# Fitting a nanobody to the strand face of a SiaC family protein

This site poses a problem of mixed chemistry. On the target, a SiaC family regulatory phosphoprotein domain-containing protein from Bacteroidota, acidic and basic side chains share a stretch of β-strands with hydrophobic ones. A binder has to cover the greasy spots while accommodating the charges beside them.

Target sequence: MKELIIDKTNSTPSVEFSAETGHLKIDGRSIPENPGDFFERLLDWIDQYYKNPAEVTRFDLNLEYVNSGSSKYLLGIFRILKRKQDEGYKCIINWYYEEDDEAIFSLGEHYKTSVRLPFNLIEYIQ

Starting nanobody (VHH): QVQLVESGGGLVQPRGSLRLSCAASGFTFSSYIMSWYRQAPGKEREMVSTIYNDFDITNYSDSVKGRFTISRDNAKNTVYLHMNSLKPEDTAVYYCNAENFRRNPWGQGTQVTVSS

Here is the predicted structure of the unmutated complex.
Amino acid sequence: MKELIIDKTNSTPSVEFSAETGHLKIDGRSIPENPGDFFERLLDWIDQYYKNPAEVTRFDLNLEYVNSGSSKYLLGIFRILKRKQDEGYKCIINWYYEEDDEAIFSLGEHYKTSVRLPFNLIEYIQ
Amino acid sequence: QVQLVESGGGLVQPRGSLRLSCAASGFTFSSYIMSWYRQAPGKEREMVSTIYNDFDITNYSDSVKGRFTISRDNAKNTVYLHMNSLKPEDTAVYYCNAENFRRNPWGQGTQVTVSS
């Protein structure tokens, strides 16, 4: 399965999803005016990936800003991962935040309590 | 400074056992994904085992499944590789690796030699 690589922009994060390793990475800010145009590509890739996934799926998110549309799509992705976990697939979510970014930390806490996945809140120290 | 120091390597007989340790310092250990890799002479470095920062989640290469067990002790900032039923093909330099989103430090390695 081909990797999904999307370059970072001022309004959308970089994406690097590898089916071979099961390492799914998102890095940057997510404030697109049309979140569907961006996130539907990720959702489509994830659907295909779970036809033959890696033994452990590792989803790493390092986000600076997340608008409400993006936050809804992220929740949708986590719900897909939860359904796959319930089917027996292993996954872990690593949500990175900078020590002074209460908004990103609080969003991560919300997801952690909402979806009941292996979900780590990781303080990024420079 | 981030530092990883491996220990516990040595010479062991086939079907024997060995316990490797990797002591970590200079970072928040519990937030890192910890792995053991190995490199035999003339071969590429390969993943042996990974323990994710949730200690219930581990991964093993097919060649070591059922024989090796990875574990971590966050209070001691240490990751372990318990190696059982050792074979000559397990002979390699074993490396400790720590990884988070931005950093991927390596230890200097410890030699494991399995021979009669």
């Amino acid at each position: 399965m081909k990797e999904l690589i999307i370059d970072k922009t001022n309004s959308t994060p970089s994406v690097e999803f590898s089916a071979e390793t099961g390492h799914l990475k998102i890095d940057g800010r997510s404030i697109p005016e049309n979140p569907g145009d961006f996130f539907e590509r990720l959702l489509d890739w994830i659907d295909q990936y779970y036809k033959n996934p890696a033994e452990v799926t590792r989803f790493d998110l390092n986000l600076e800003y997340v608008n409400s549309g993006s936050s809804k799509y992220l929740l949708g992705i986590f719900r897909i991962l939860k359904r796959k976990q319930d089917e027996g697939y292993k996954c872990i979510i690593n949500w990175y935040y900078e020590e002074d970014d209460e908004a990103i930390f609080s969003l991560g806490e919300h997801y952690k309590t909402s979806v009941r996945l292996p979900f780590n809140l990781i303080e990024y120290i420079q | 400074q981030v530092q990883l120091v491996e220990s516990g390597g040595g010479l062991v007989q086939p079907r024997g056992s060995l316990r490797l340790s990797c002591a970590a310092s200079g970072f928040t250990f519990s937030s890192y994904i910890m792995s053991w890799y190995r490199q035999a002479p003339g071969k590429e470095r390969e993943m042996v085992s990974t323990i994710y920062n949730d200690f219930d989640i581990t991964n093993y290469s097919d060649s070591v499944k059922g024989r090796f067990t990875i574990s971590r002790d966050n209070a001691k900032n240490t990751v372990y590789l318990h190696m059982n039923s050792l074979k000559p093909e397990d002979t390699a330099v074993y490396y400790c690796n720590a990884e988070n989103f931005r950093r991927n430090p390596w230890g200097q390695g410890t030699q494991v030699t399995v021979s009669s």

All structures and binding outcomes here come from prediction, and none has been measured. Numbering is sequential along each chain, with no antibody scheme applied. Each mutant is built on, and compared with, the best design so far, called the incumbent.

## The patch around target Arg58

Glu99→Arg leaves the nanobody a weaker predicted binder. Glu99, in CDR3, packs against target Arg58 and forms a salt bridge with it, whereas the mutant cannot be placed with confidence. In this orientation, the substitution probably turns an attraction into a repulsion.

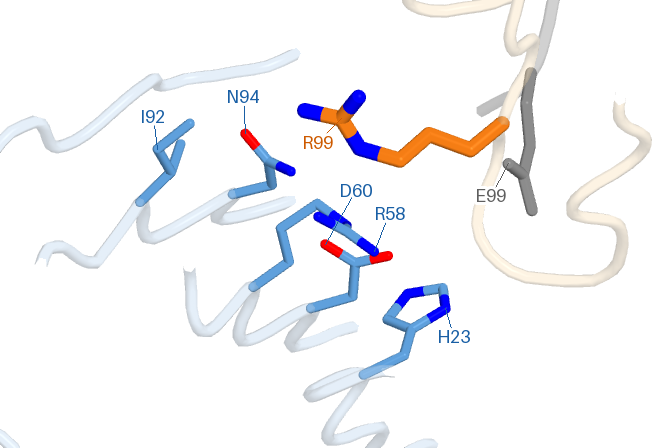
Glu99→Arg near target His23, Arg58 and Asp60, with the old side chain gray, the new one orange and target residues blue. These views use one predicted model apiece and draw its polar contacts as dashes; some don't hold up in repeat predictions, and the text doesn't count them.

For Tyr52→Leu, the computed binding call is weaker than the incumbent's. This CDR2 tyrosine lies against target Val56, Arg58 and Ile92, and with leucine no reliable binding mode emerges. A flat ring may cover the hydrophobic residues and the arginine better than a branched chain can.

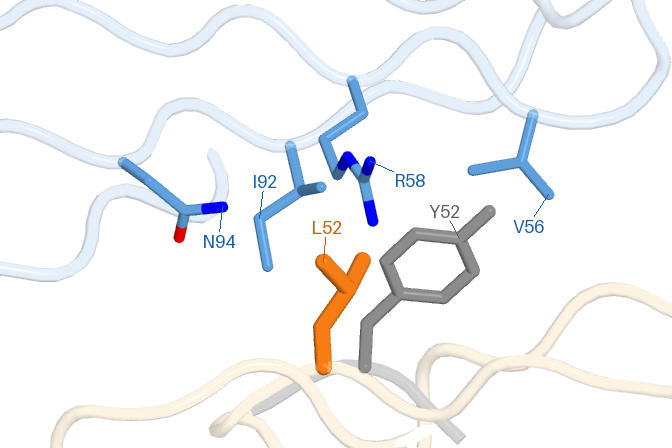
Tyr52→Leu beside target Val56, Arg58 and Ile92.

With Ser31→Asp, Tyr52→Ala and Asp54→Tyr together, the nanobody is predicted to bind less readily, and its placement becomes uncertain. Ser31 in CDR1 and Asp54 in CDR2 only graze target Ile122 and Asn120, respectively. Losing the ring at 52 is a plausible cause, but the substitutions cannot be separated here.

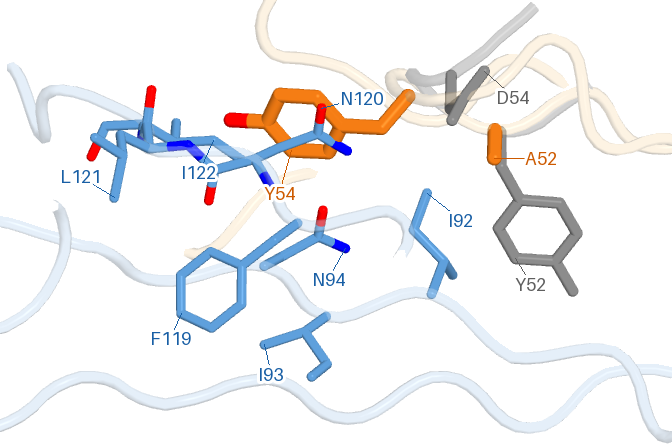
Asp54→Tyr and Tyr52→Ala, laid onto the earlier pose, near target Ile92, Asn94 and Asn120.

Computationally, the Ile33→Gly mutant binds unfavorably compared with the incumbent. Ile33, in CDR1, rests on target Arg58, and the glycine version yields no trustworthy complex. Glycine removes that packing surface and may also loosen the backbone.

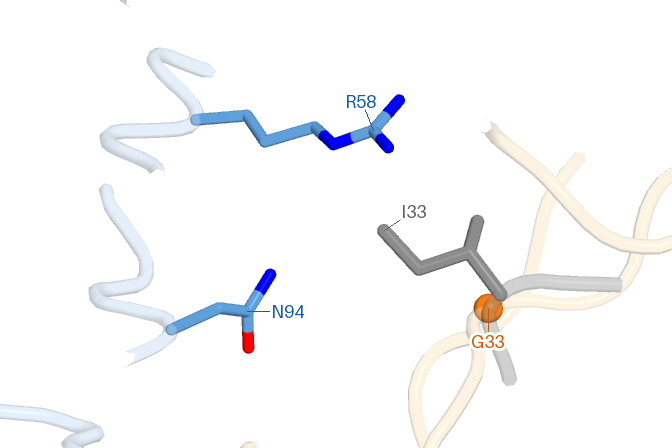
Ile33→Gly, laid onto the earlier pose, near target Arg58 and Asn94.

According to the prediction, Ile33→Val makes the nanobody better at holding the target. Valine still packs on target Arg58, so the contacts don't explain the gain. It may simply fit more comfortably, keeping the β-branch with one carbon fewer. This mutant becomes the incumbent.

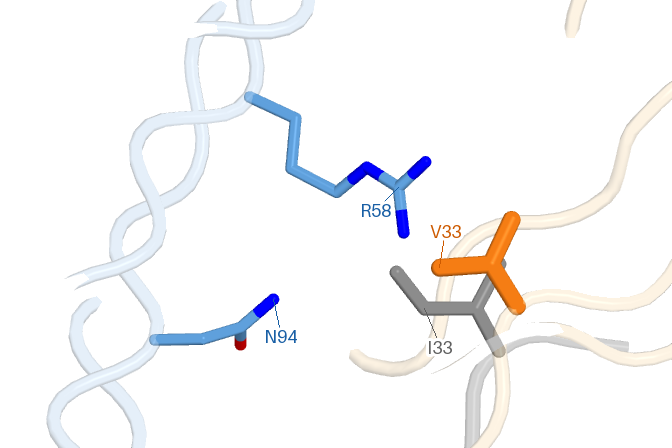
Ile33→Val beside target Arg58 and Asn94.

## The CDR2 and CDR3 loops

Against the incumbent, Asp54→Gln shows a gain in predicted affinity. The aspartate now only brushes target Ile92 and Pro118, while glutamine packs against target Asn120. A longer, neutral side chain seems to suit this uncharged patch, and Gln54 is carried forward.

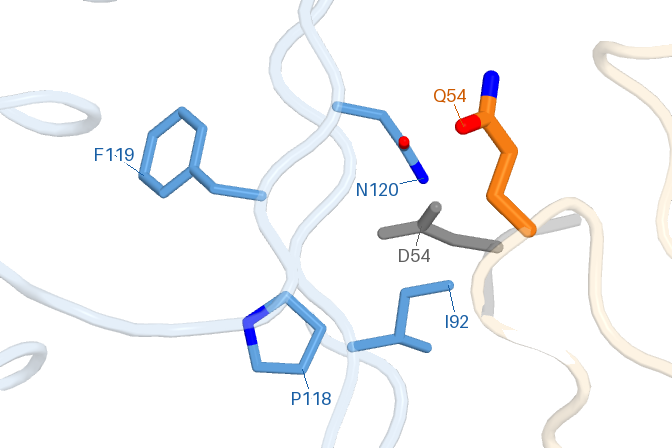
Asp54→Gln near target Ile92, Pro118 and Asn120.

Asp56→Thr, also in CDR2, gives a weaker binder in the model. Neither side chain touches the target consistently, but the binder's neighboring Phe55 loses its packing on target Ile92. That suggests an indirect effect through loop shape.

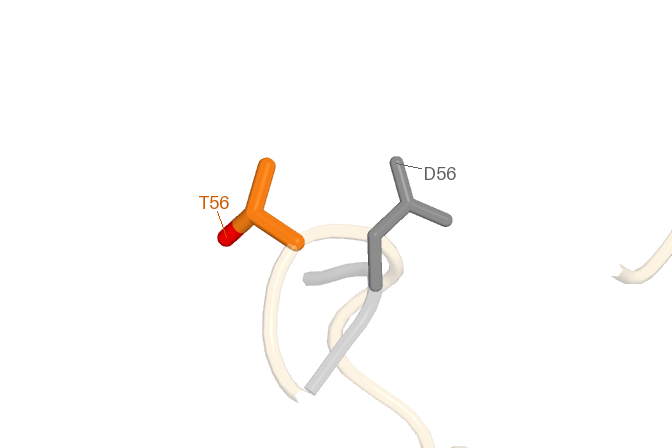
Asp56→Thr, with no target residue close enough to draw.

Glu99→Arg, tried on the incumbent that now carries Val33 and Gln54, gets a far weaker computed binding call. The salt bridge to target Arg58 is again given up, and no dependable pose replaces it. Like-charge repulsion in this orientation remains the likely explanation.

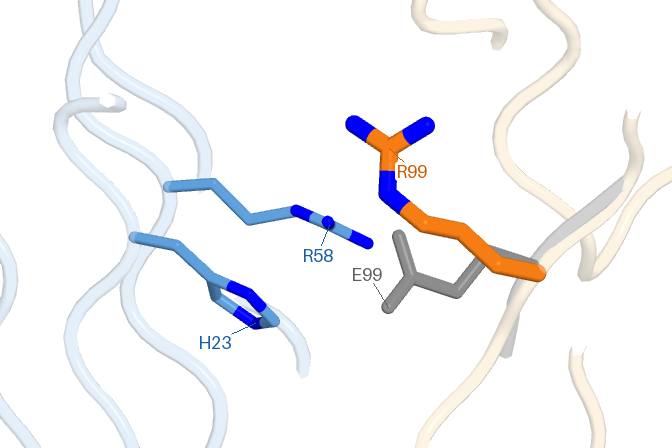
Glu99→Arg, laid onto the earlier pose, near target His23 and Arg58.

With Arg103→Leu, the nanobody is expected to bind about as before. This CDR3 arginine only skims Gln126 at the target's C-terminus, and leucine makes no lasting contact. Little seems to depend on the charge, and the incumbent stays.

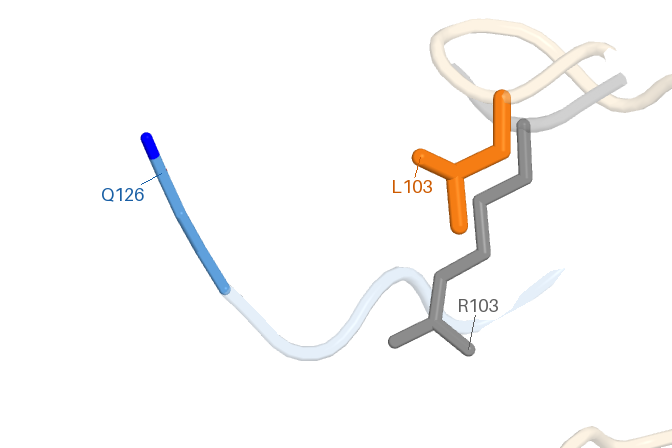
Arg103→Leu near target Gln126.

In the computation, the Gln54→Pro mutant binds far less favorably than the incumbent. Packing on target Asn120 gives way to a glancing touch on target Pro118. The binder's Phe55 comes off target Ile92 and Asn120, and its Asn53 loses a hydrogen bond to target Asn94.

New contacts do not compensate: a backbone hydrogen bond between Asn53 and target Asn120, and packing of the binder's Asn100 on target Tyr96. Proline's constrained backbone probably reshapes CDR2.

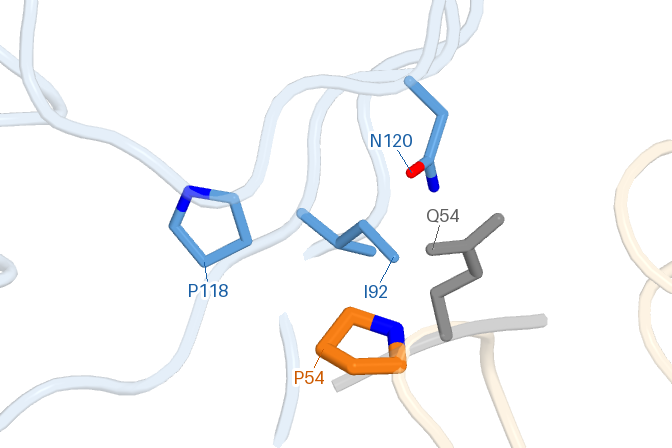
Gln54→Pro near target Ile92, Pro118 and Asn120.

The prediction has Ile57→Asn making the nanobody far worse at holding the target. Ile57, in CDR2, sits against target Val56 and Ile92, and the mutant finds no convincing pose. A polar amide is presumably a poor partner for those hydrocarbon side chains.

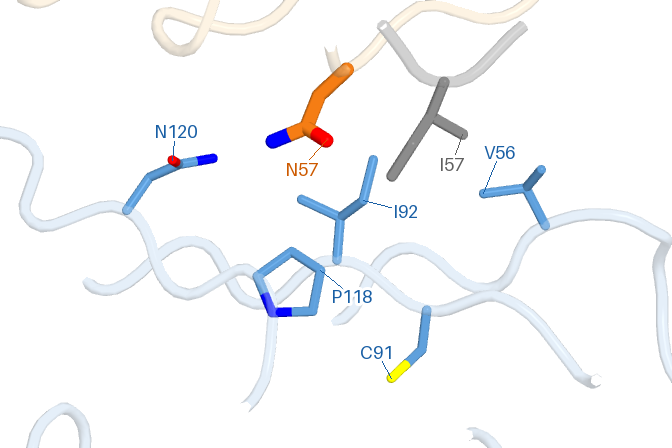
Ile57→Asn near target Val56, Ile92 and Pro118.

## The three CDRs across the strand face

Relative to the incumbent, the reversion Val33→Ile shows a loss of predicted affinity. Both residues pack on target Arg58, so the contacts again offer no reason. Still, the preference for valine now holds with either Asp54 or Gln54 in the binder.

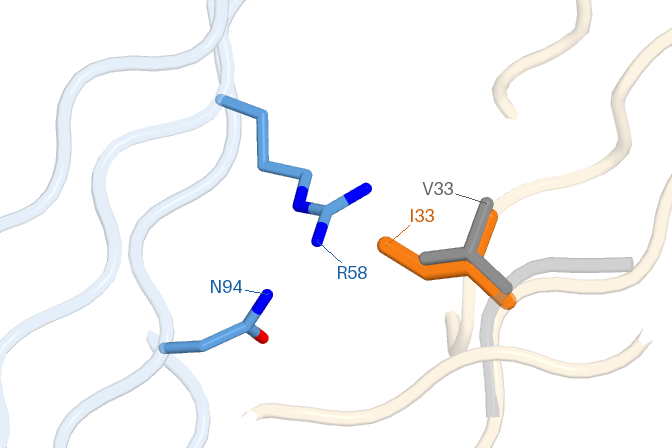
Val33→Ile beside target Arg58 and Asn94.

Tyr52→Phe, Asp56→Thr and Glu99→Arg together leave the nanobody a stronger predicted binder, and this mutant takes over as incumbent. The pose shifts. Position 99 gives up target Arg58, and the new arginine forms a salt bridge with target Glu3. It also hydrogen-bonds to the target's His23 side chain and Glu16 and His23 backbone, and packs on His23 and Lys25, despite the latter's like charge.

Phe52 keeps target Arg58 but trades Val56 and Ile92 for His23, while Thr56 stays off the interface. The binder's Val33 moves from target Arg58 to His23, and framework Met47 settles on target Glu20 and Thr21. Binder Asn53 and Gln54 lose their respective contacts with target Asn94 and Asn120.

Arg99 and Thr56 each do worse alone, and Phe52 is never tested alone, so the credit belongs to the combination. The shift plausibly lets the arginine reach an acidic partner.

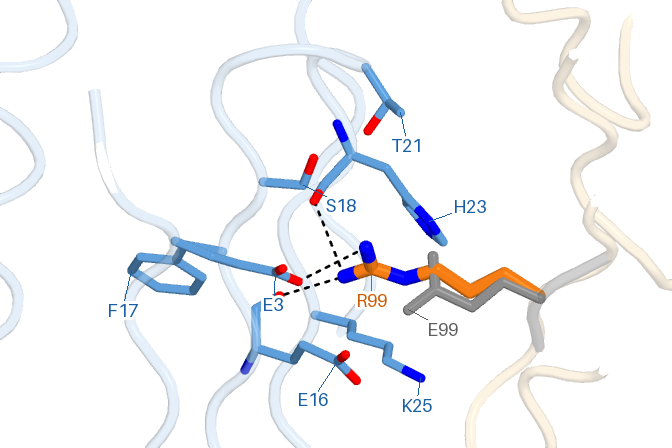
Glu99→Arg, with the old binder laid onto the new pose, near target Glu3, Glu16, His23 and Lys25.

For Ser31→Asp, the computed binding call improves on the incumbent's, and the substitution is kept. Neither residue has a persistent target contact, and the binder's Arg99 loses its hydrogen bond to the side chain of target His23. The contacts leave this gain unexplained.

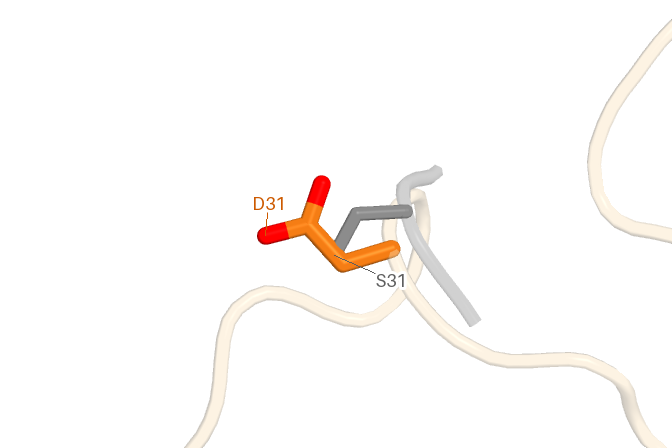
Ser31→Asp, with no target residue close enough to draw.

With Tyr32→Phe, Gln54→Pro and Asn104→Ser, the nanobody is predicted to bind less readily. Positions 32 in CDR1 and 104 in CDR3 stay off the target before and after. Gln54 hydrogen-bonds to target Asn94 in this pose, and proline loses that bond. The binder's Asn53 swaps its hydrogen bond to target Arg58 for a backbone one, and Arg99 gains packing on target Glu16. Proline is the natural suspect, given its earlier result, but this mutant doesn't isolate it.

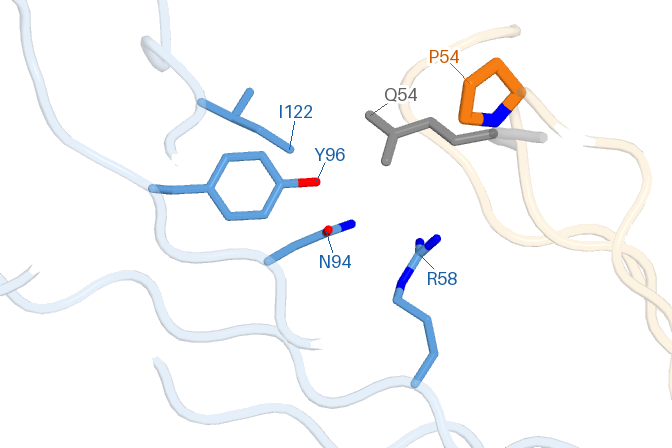
Gln54→Pro near target Arg58, Asn94 and Tyr96.

## The whole interface

The best design carries Ser31→Asp, Ile33→Val, Tyr52→Phe, Asp54→Gln, Asp56→Thr and Glu99→Arg. It is predicted to bind far better than the starting nanobody, with a confidently modelled interface.

Final sequence: QVQLVESGGGLVQPRGSLRLSCAASGFTFSDYVMSWYRQAPGKEREMVSTIFNQFTITNYSDSVKGRFTISRDNAKNTVYLHMNSLKPEDTAVYYCNARNFRRNPWGQGTQVTVSS

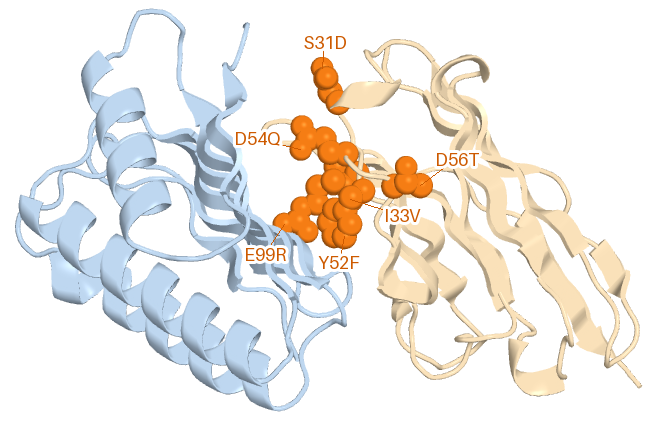
The final complex, with the target pale blue, the binder pale orange and side chains that differ from the start as orange spheres.

The predictions favor a compact hydrophobic residue at binder position 33 and an aromatic ring at 52, both against target His23, with the ring also covering Arg58. In CDR2, they favor hydrophobic Ile57 on target Val56 and Ile92, and a neutral amide at 54 within reach of target Asn94.

Several contacts are modelled but never tested by substitution. The binder's Phe101 spreads over target Lys25, Asp27, Asp60, Leu61, Asn62 and Tyr96. Its Asn53 hydrogen-bonds to target Arg58, Phe55 rests on Asn120, and Met47 lies on Glu20 and Thr21.

The preferred charge at binder position 99 appears to depend on pose: glutamate when it faces target Arg58, arginine when it can reach target Glu3. The predictions argue against reversing that charge alone in the original pose, and against glycine at 33, leucine at 52, proline at 54 and asparagine at 57.